Designing a Binder for Ribosomal Protein bS6

The target is bacterial small ribosomal subunit protein bS6.

Target sequence: MNISEIREAISSQKTNQKRKYEIGFIVEPDETIVPKVVEKVEDIIKEHGGSVISESEMGRRKLAYPIKKNRKKYLEGIYKFVVFEGSHSTVENLDRLVKINDNIIRHVILKVSEQKNKRK

Starting binder: GAYEEQLENALVMLEDERGSHAARVRVLERSPTSLRIRIEAEDRSIRAEIPREKVTVSPRIFQLDGDRLIAYNKDAEYPLTIEPQ

Backbone model:
Amino acid sequence: MNISEIREAISSQKTNQKRKYEIGFIVEPDETIVPKVVEKVEDIIKEHGGSVISESEMGRRKLAYPIKKNRKKYLEGIYKFVVFEGSHSTVENLDRLVKINDNIIRHVILKVSEQKNKRK
Amino acid sequence: GAYEEQLENALVMLEDERGSHAARVRVLERSPTSLRIRIEAEDRSIRAEIPREKVTVSPRIFQLDGDRLIAYNKDAEYPLTIEPQ
Repeated sequence: MNISEIREAISSQKTNQKRKYEIGFIVEPDETIVPKVVEKVEDIIKEHGGSVISESEMGRRKLAYPIKKNRKKYLEGIYKFVVFEGSHSTVENLDRLVKINDNIIRHVILKVSEQKNKRK
Repeated sequence: GAYEEQLENALVMLEDERGSHAARVRVLERSPTSLRIRIEAEDRSIRAEIPREKVTVSPRIFQLDGDRLIAYNKDAEYPLTIEPQ
């Protein structure tokens, strides 16, 4: 096996590796639907090879500017954060499916740094 | 300590007139009374100072309204001083 083949094998392993991610999302401001929306997000993660690590919330907040979605204008939203482990495929499917959810105004996903010994 | 590492490892949402953006916080300097931080999004960064008394729960949302930066955690919101780069 030459160096190019070794590099390709390593790259394929990295693409399929599970990593820690976090999704932050803003739900329309109706507390009665929030648990179902969070459950949907978590179900997508699980259905696409991921697992949920933790959840947090920052509550209902005024948005910095009005957001228009689905012929509605939102001045507030309910902020939720979910930390999960998954592959690149998990993230791609989560991003796609959350984007079309009518109850989610905005979302962002970021790879979380792996826990490590910090000496610096 | 532990809150500083959580601050650097967690996703924050930076909100401005363009929308909500994924960002990451870096701690630039530590003093007994404050943390100097940089909030890094894809196309911009903001330097600011967080008084240590306000870092009881890592802020997750930063709202930028002109020259005002407001951090939000679970129970409170508080203005931060933006620093020149």

Every structure and binding effect here is a computed prediction, not a measurement.

1. Q: Can I change the binder's Arg60 to Thr and Gln63 to Pro without losing binding? A: No, predicted binding drops sharply. Arg60 formed a salt bridge with target Glu22 and lay against target Met58 and Phe81, while Gln63 hydrogen-bonded to target Lys62's backbone. The variant has no reliable placement. Threonine lacks arginine's charge and reach, and proline may disrupt the strand.

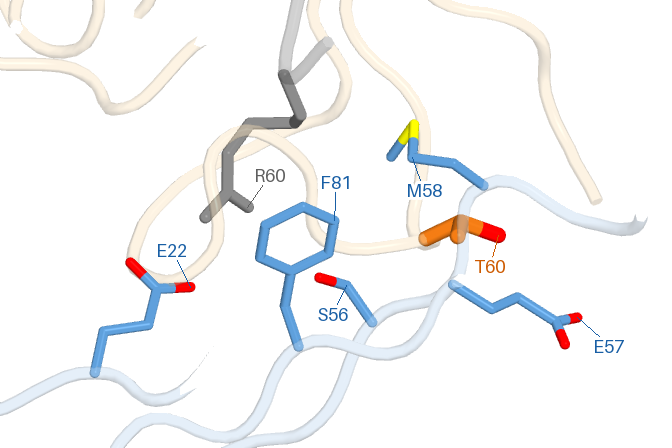
Arg60 to Thr, overlaid on the earlier pose near target Glu22, Met58 and Phe81, with the old side chain gray, the new orange and target residues blue. Each close-up shows one of several predicted models, with close polar atoms joined by dashes; the text follows the consensus of the predictions, so the two can differ.

2. Q: Are Glu15 to Trp and Asn73 to Glu neutral for binding? A: No, they are predicted to be very detrimental. Glu15 hydrogen-bonded to target Tyr79, and Asn73 only grazed target Met58. The docking becomes uncertain, perhaps because bulky tryptophan cannot replace that polar contact.

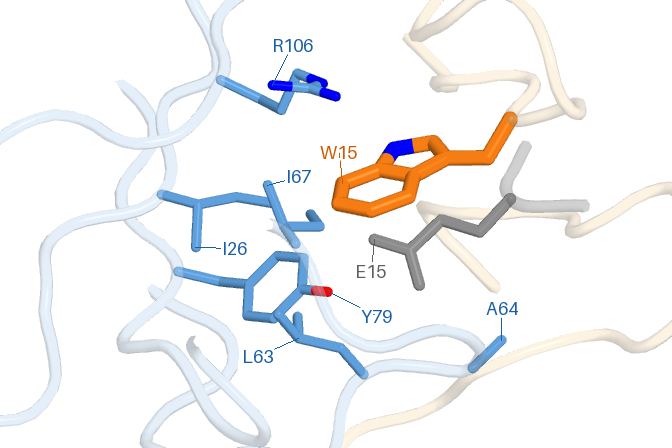
Glu15 to Trp, near target Ile26, Tyr79 and Arg106.

3. Q: Do Ile61 to Val and Tyr72 to Phe weaken or strengthen the grip? A: They are predicted to strengthen it. Val61 keeps isoleucine's contacts with target Met58 and Tyr79. Phe72 still meets target Arg61 and now reaches Met58 and Tyr79 too. Trimming a carbon and a hydroxyl may let the pair nestle into this nonpolar patch. This design becomes the baseline.

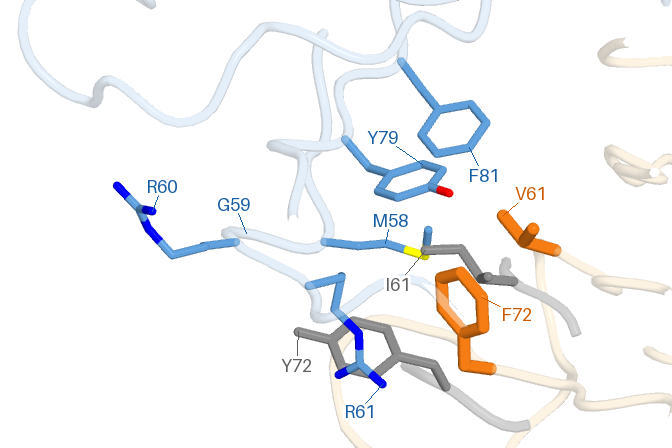
Ile61 to Val and Tyr72 to Phe, near target Met58, Arg61 and Tyr79.

4. Q: Can I safely order Gly19 to Ile and Lys74 to Pro? A: No, expect much weaker binding. Gly19 made a backbone hydrogen bond to target Arg106, and Lys74 rested on target Met58. No convincing complex emerges. Replacing flexible glycine and adding rigid proline could each distort the backbone.

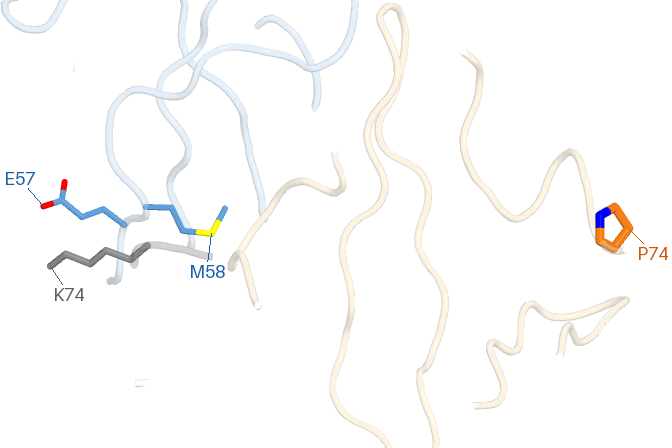
Lys74 to Pro, overlaid on the earlier pose near target Glu57 and Met58.

5. Q: Are Met13 to Phe and Glu17 to Asp neutral changes? A: No, they are modelled as detrimental. Phe13 keeps methionine's contacts with target Gly24, Tyr79, Phe81 and Val108 and adds Ile26. Asp17, however, trades a backbone hydrogen bond to target Arg106 for contact with target Tyr65, and binder Asp16 loses its backbone bonds to both. Those losses may outweigh the extra packing.

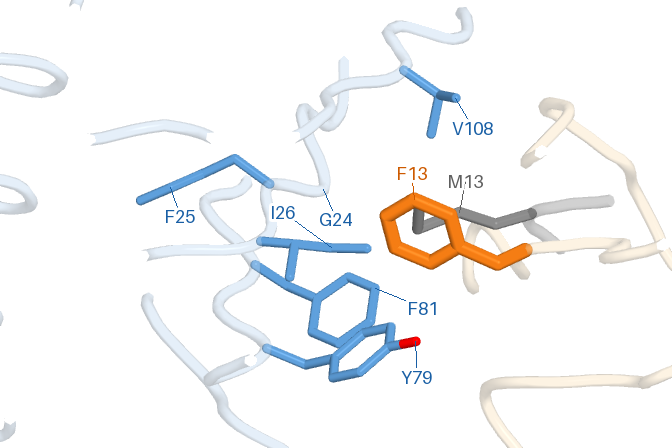
Met13 to Phe, near target Ile26, Tyr79, Phe81 and Val108.

6. Q: Do Arg18 to Asp and Arg60 to Lys loosen or tighten the hold? A: They are predicted to tighten it. Lys60 preserves the salt bridge to target Glu22 and the contacts with Met58 and Phe81. Asp18, like the arginine, only brushes target Arg106, though reversing its charge may relieve repulsion. Binder Ser20 gains contact with Arg106, and binder Arg24 regains a hydrogen bond to target Lys111's backbone. Both changes join the baseline.

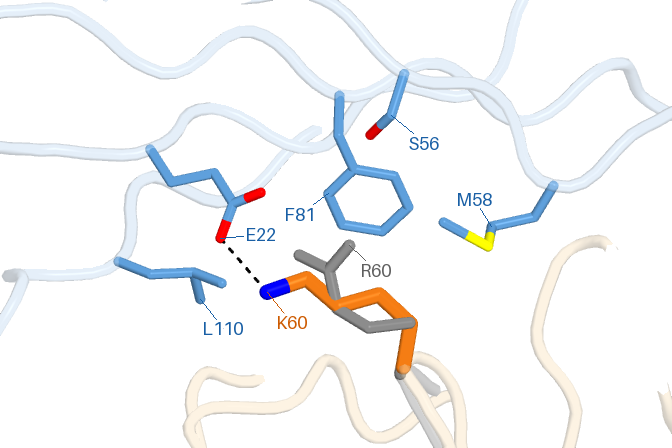
Arg60 to Lys, near target Glu22, Met58 and Phe81.

7. Q: Can I make Lys60 to Glu and Lys74 to Arg without worry? A: No, binding likely falls steeply. Both lysines touched target Met58, and the variant finds no dependable position. Arg74 is a conservative swap, so the likelier cause is Glu60, which would face target Glu22 with a like charge.

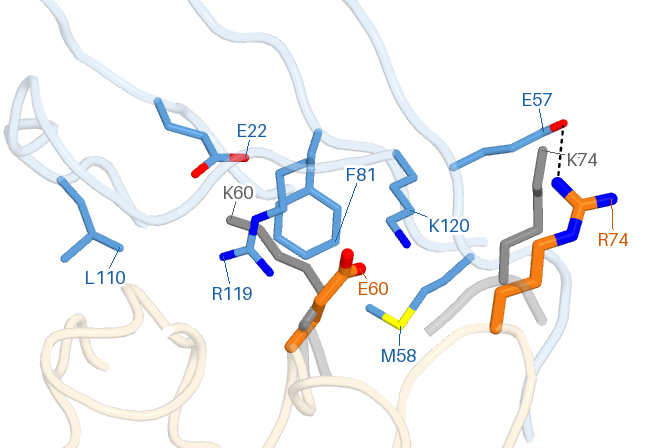
Lys60 to Glu and Lys74 to Arg, near target Glu22, Met58 and Phe81.

8. Q: Is it neutral to change Glu17, Asp18 and Ser20 to Phe, and Ala22 to Gly? A: No, the predicted loss is large. The original residues lay along target Tyr65, Arg106 and Val108, with Glu17's backbone bonded to Arg106. The binder's placement is now unresolved. The clustered rings may crowd this loop and strand, and glycine may loosen them.

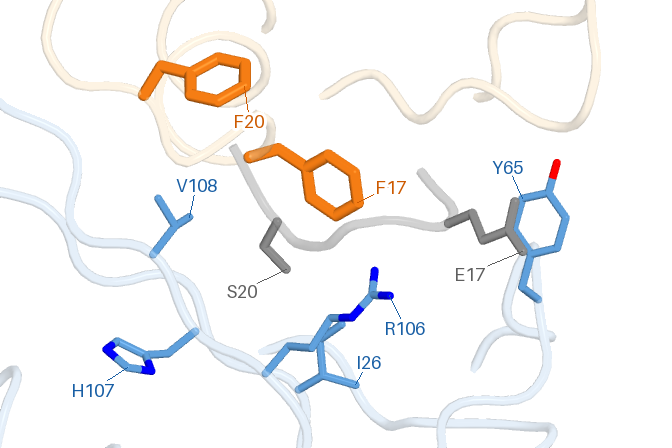
Ser20 to Phe and Glu17 to Phe, overlaid on the earlier pose near target Tyr65, Arg106 and Val108.

9. Q: Do Lys60 to Tyr and Asn73 to Val weaken or strengthen binding? A: They weaken it greatly in the prediction. Asn73 had little contact to lose, whereas Lys60 paired with target Glu22. No trustworthy arrangement remains. Tyrosine might cover target Met58 and Phe81, but it cannot supply the charge.

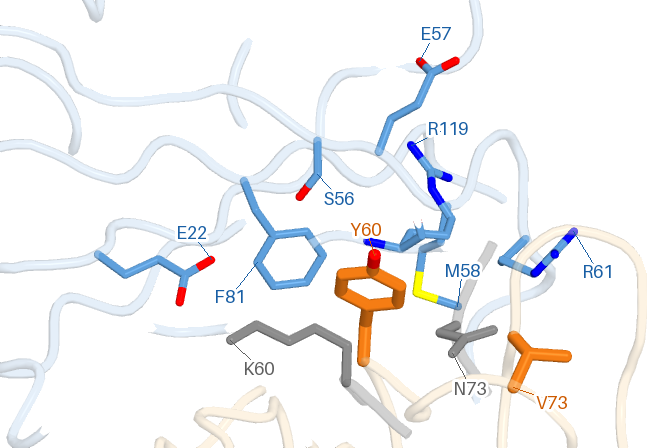
Lys60 to Tyr and Asn73 to Val, near target Glu22, Met58 and Phe81.

10. Q: Can I order Arg24 to Glu and Lys60 to Leu and keep binding? A: No, expect a large drop. Arg24 bonded to target Lys111's backbone and touched Ser113, but Glu24 makes no lasting contact. Leu60 loses target Glu22 and Phe81 and only skims Met58. A nonpolar side chain alone seems insufficient here, although both changes remove contacts.

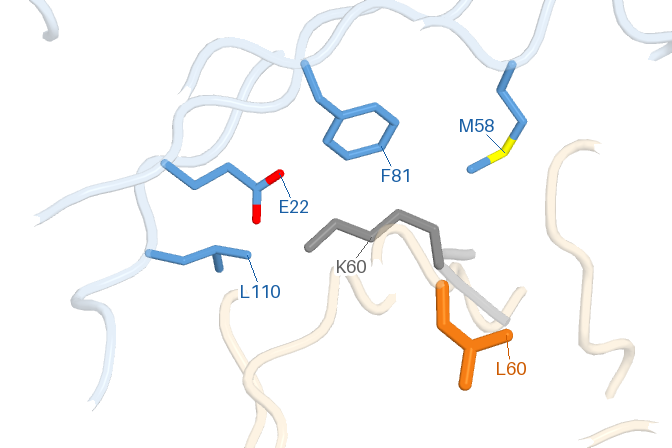
Lys60 to Leu, near target Glu22, Met58 and Phe81.

11. Q: Are Ala22 to Phe and Glu77 to Tyr neutral? A: No, predicted binding worsens. Alanine was at the fringe of target Val108, whereas Phe22 spreads across target Ile26, Tyr79, Phe81 and Val108 with the binder in a different pose. Tyr77 loses glutamate's salt bridge to target Arg61. More contact at one residue need not improve the whole interface.

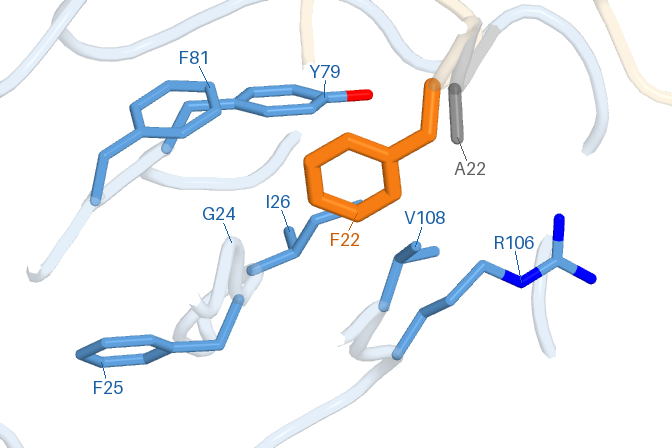
Ala22 to Phe, with the old binder overlaid on the new pose near target Tyr79, Phe81 and Val108.

12. Q: Do Leu11 to Pro and Gln63 to Arg weaken or strengthen the grip? A: Neither, the predicted grip is essentially unchanged. Pro11 still touches target Leu110 and Val112. Arg63, another long hydrogen-bond donor, keeps the bond to target Lys62's backbone and the contact with Ala64. The baseline stays as it was.

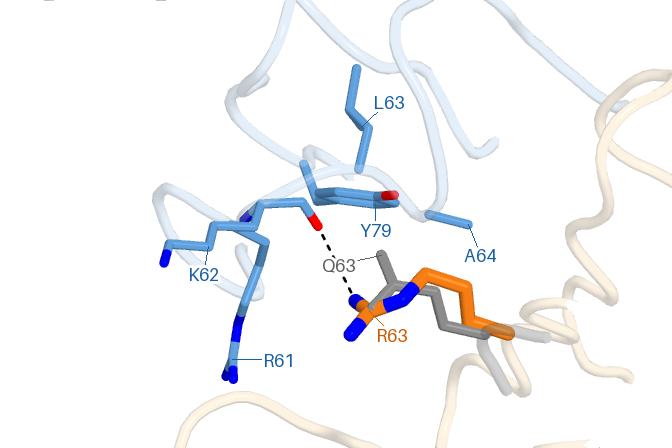
Gln63 to Arg, near target Lys62 and Ala64.

13. Q: Can I safely combine Met13 to Ser, Asp16 to Trp, Glu17 to Asp and Asp18 to Glu? A: No, binding is expected to fall sharply. Met13 covered target Tyr79, Phe81 and Val108, while the backbones of Asp16 and Glu17 bonded to target Arg106. The docking is no longer credible. Small, polar serine may leave that patch uncovered, and tryptophan may crowd the neighboring loop.

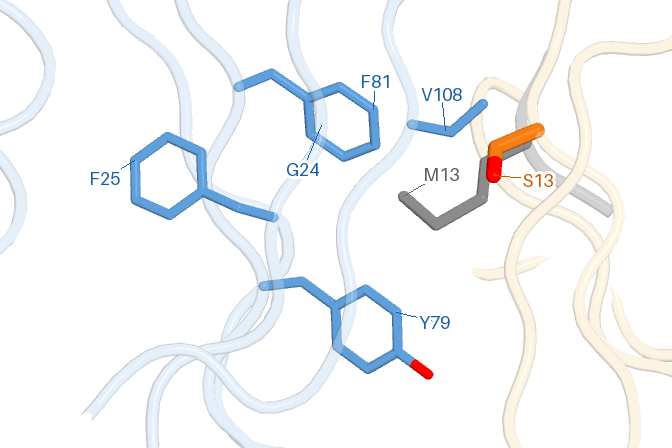
Met13 to Ser, overlaid on the earlier pose near target Tyr79, Phe81 and Val108.

14. Q: Are Arg24 to Gly and Gly66 to Glu neutral? A: No, they are computed to be very harmful. Arg24 bonded to target Lys111's backbone, and Gly66's backbone bonded to target Tyr65. No clear binding mode survives. Glycine has no side chain to replace arginine's, and glutamate may strain a loop shaped around glycine.

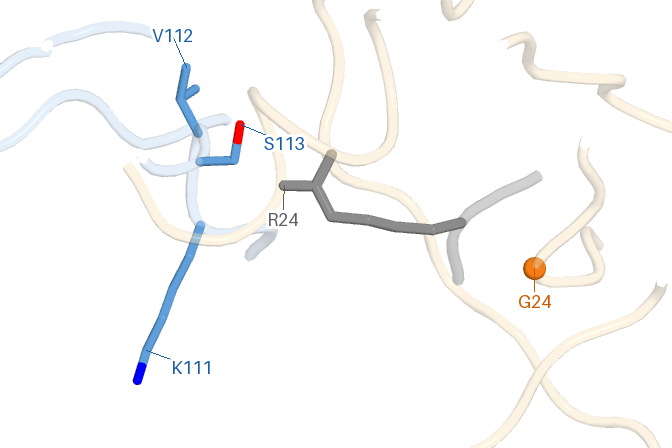
Arg24 to Gly, overlaid on the earlier pose near target Lys111 and Ser113.

15. Q: Do Met13 to Val and Glu15 to Phe loosen or tighten the hold? A: They are predicted to loosen it greatly. In the baseline, Met13 covers the nonpolar patch and Glu15 forms a salt bridge with target Arg106. The variant's position is uncertain. Valine probably lacks methionine's reach, and phenylalanine cannot pair with a charge as glutamate does.

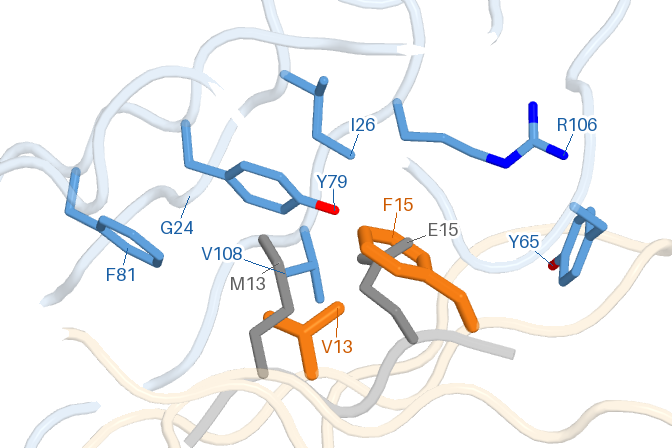
Met13 to Val and Glu15 to Phe, near target Tyr79, Phe81 and Arg106.

16. Q: Can I order Met13 to Gln, Ala22 to Met, Lys60 to Asn and Glu77 to Asp without losing binding? A: No, a large loss is likely. The complex cannot be placed with confidence. Gln13 brings polarity to the nonpolar patch, Met22 adds bulk, Asn60 lacks a charge for target Glu22, and Asp77 shortens the reach to target Arg61. Any could contribute.

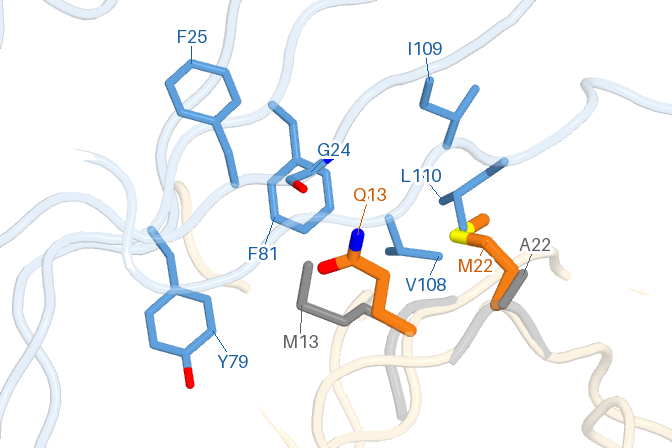
Met13 to Gln and Ala22 to Met, overlaid on the earlier pose near target Tyr79, Phe81 and Val108.

17. Q: Are Gln63 to Arg and Lys74 to Leu neutral? A: No, predicted binding is much worse. Arg63 keeps glutamine's contacts, while Leu74 trades contact with target Met58 for a backbone bond to target Arg61. Binder Arg24 and Asp65 lose their links to target Lys111 and Ala64, respectively. Arg63 was tolerated in design 12, so Leu74 is the likelier cause, though the contacts hardly explain so large a drop.

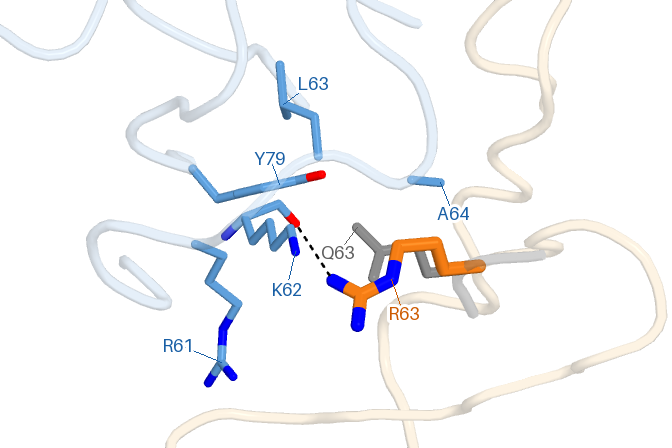
Gln63 to Arg, near target Lys62, Ala64 and Tyr79.

18. Q: Do Leu11 to Pro, Met13 to Trp, Val61 to Glu and Phe72 to Val weaken or strengthen the grip? A: They weaken it severely in the prediction. Met13, Val61 and Phe72 all met target Tyr79, and no reliable docking remains. Pro11 was tolerated earlier, but tryptophan may overfill this patch, glutamate may bury a charge, and Val72 may leave a gap.

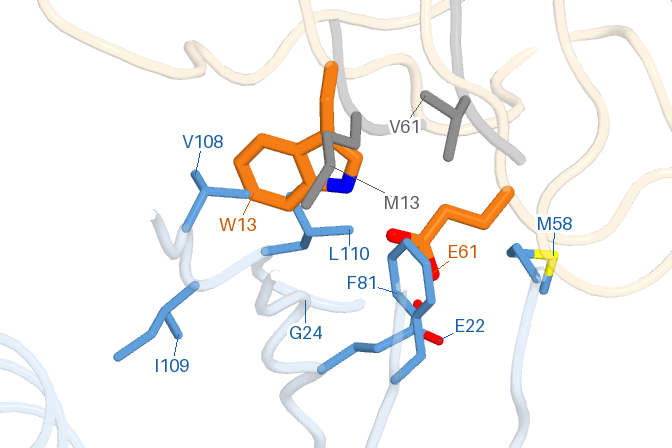
Met13 to Trp and Val61 to Glu, overlaid on the earlier pose near target Met58, Phe81 and Val108.

19. Q: Can I make Ala23 to Gly, Pro32 to Ala, Asp65 to Asn and Glu83 to Ile without losing binding? A: Yes, predicted binding improves. Asp65 simply touched target Ala64, whereas Asn65 hydrogen-bonds to that residue's backbone and to target Tyr65. Its amide can donate hydrogen bonds, unlike aspartate, which plausibly explains the gain. The other changes make no steady target contact but could act through the fold. All are carried forward.

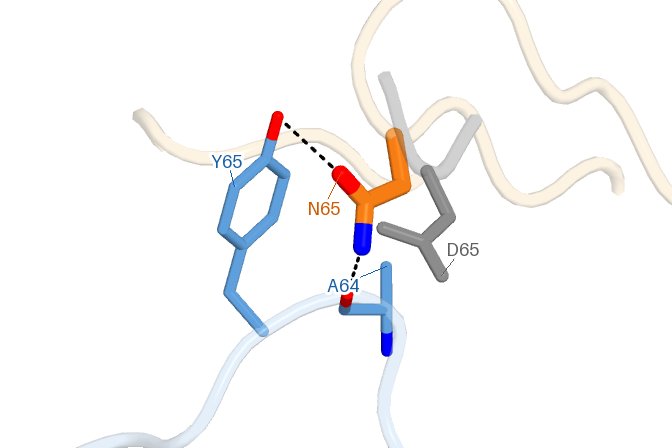
Asp65 to Asn, near target Ala64 and Tyr65.

Design 19, which also carries the changes from designs 3 and 6, is the best overall and is predicted to bind far better than the start.

Final binder: GAYEEQLENALVMLEDEDGSHAGRVRVLERSATSLRIRIEAEDRSIRAEIPREKVTVSPKVFQLNGDRLIAFNKDAEYPLTIIPQ

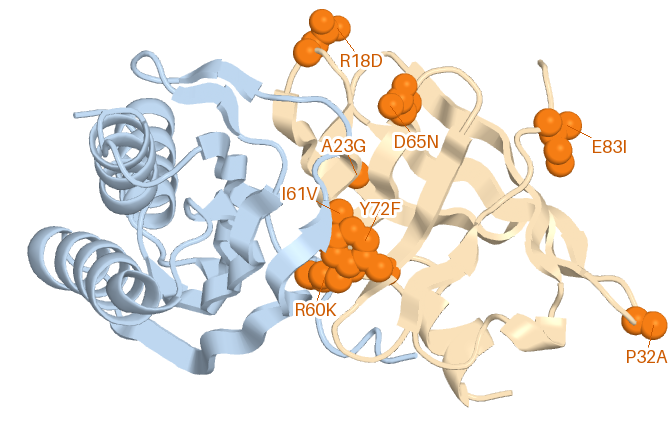
The final complex, with the target pale blue, the binder pale orange and side chains that differ from the start as orange spheres.

The predictions favor well-fitted nonpolar side chains over target Met58, Tyr79, Phe81 and Val108: methionine at binder position 13, valine at 61 and phenylalanine at 72. Around these, they favor complementary charges, with binder Lys60 or Arg60 facing target Glu22, Glu15 facing target Arg106, and Glu77 facing target Arg61. They also favor hydrogen-bond donors at binder positions 24, 63 and 65, and backbone bonds from positions 16, 17 and 19 to target Arg106.

They argue against removing the positive charge at binder position 60, replacing Met13, Arg24 or Lys74, crowding positions 15 to 22 with aromatic rings, and giving up Gly19 or Gly66. Because every design combines changes, each of these preferences remains an inference.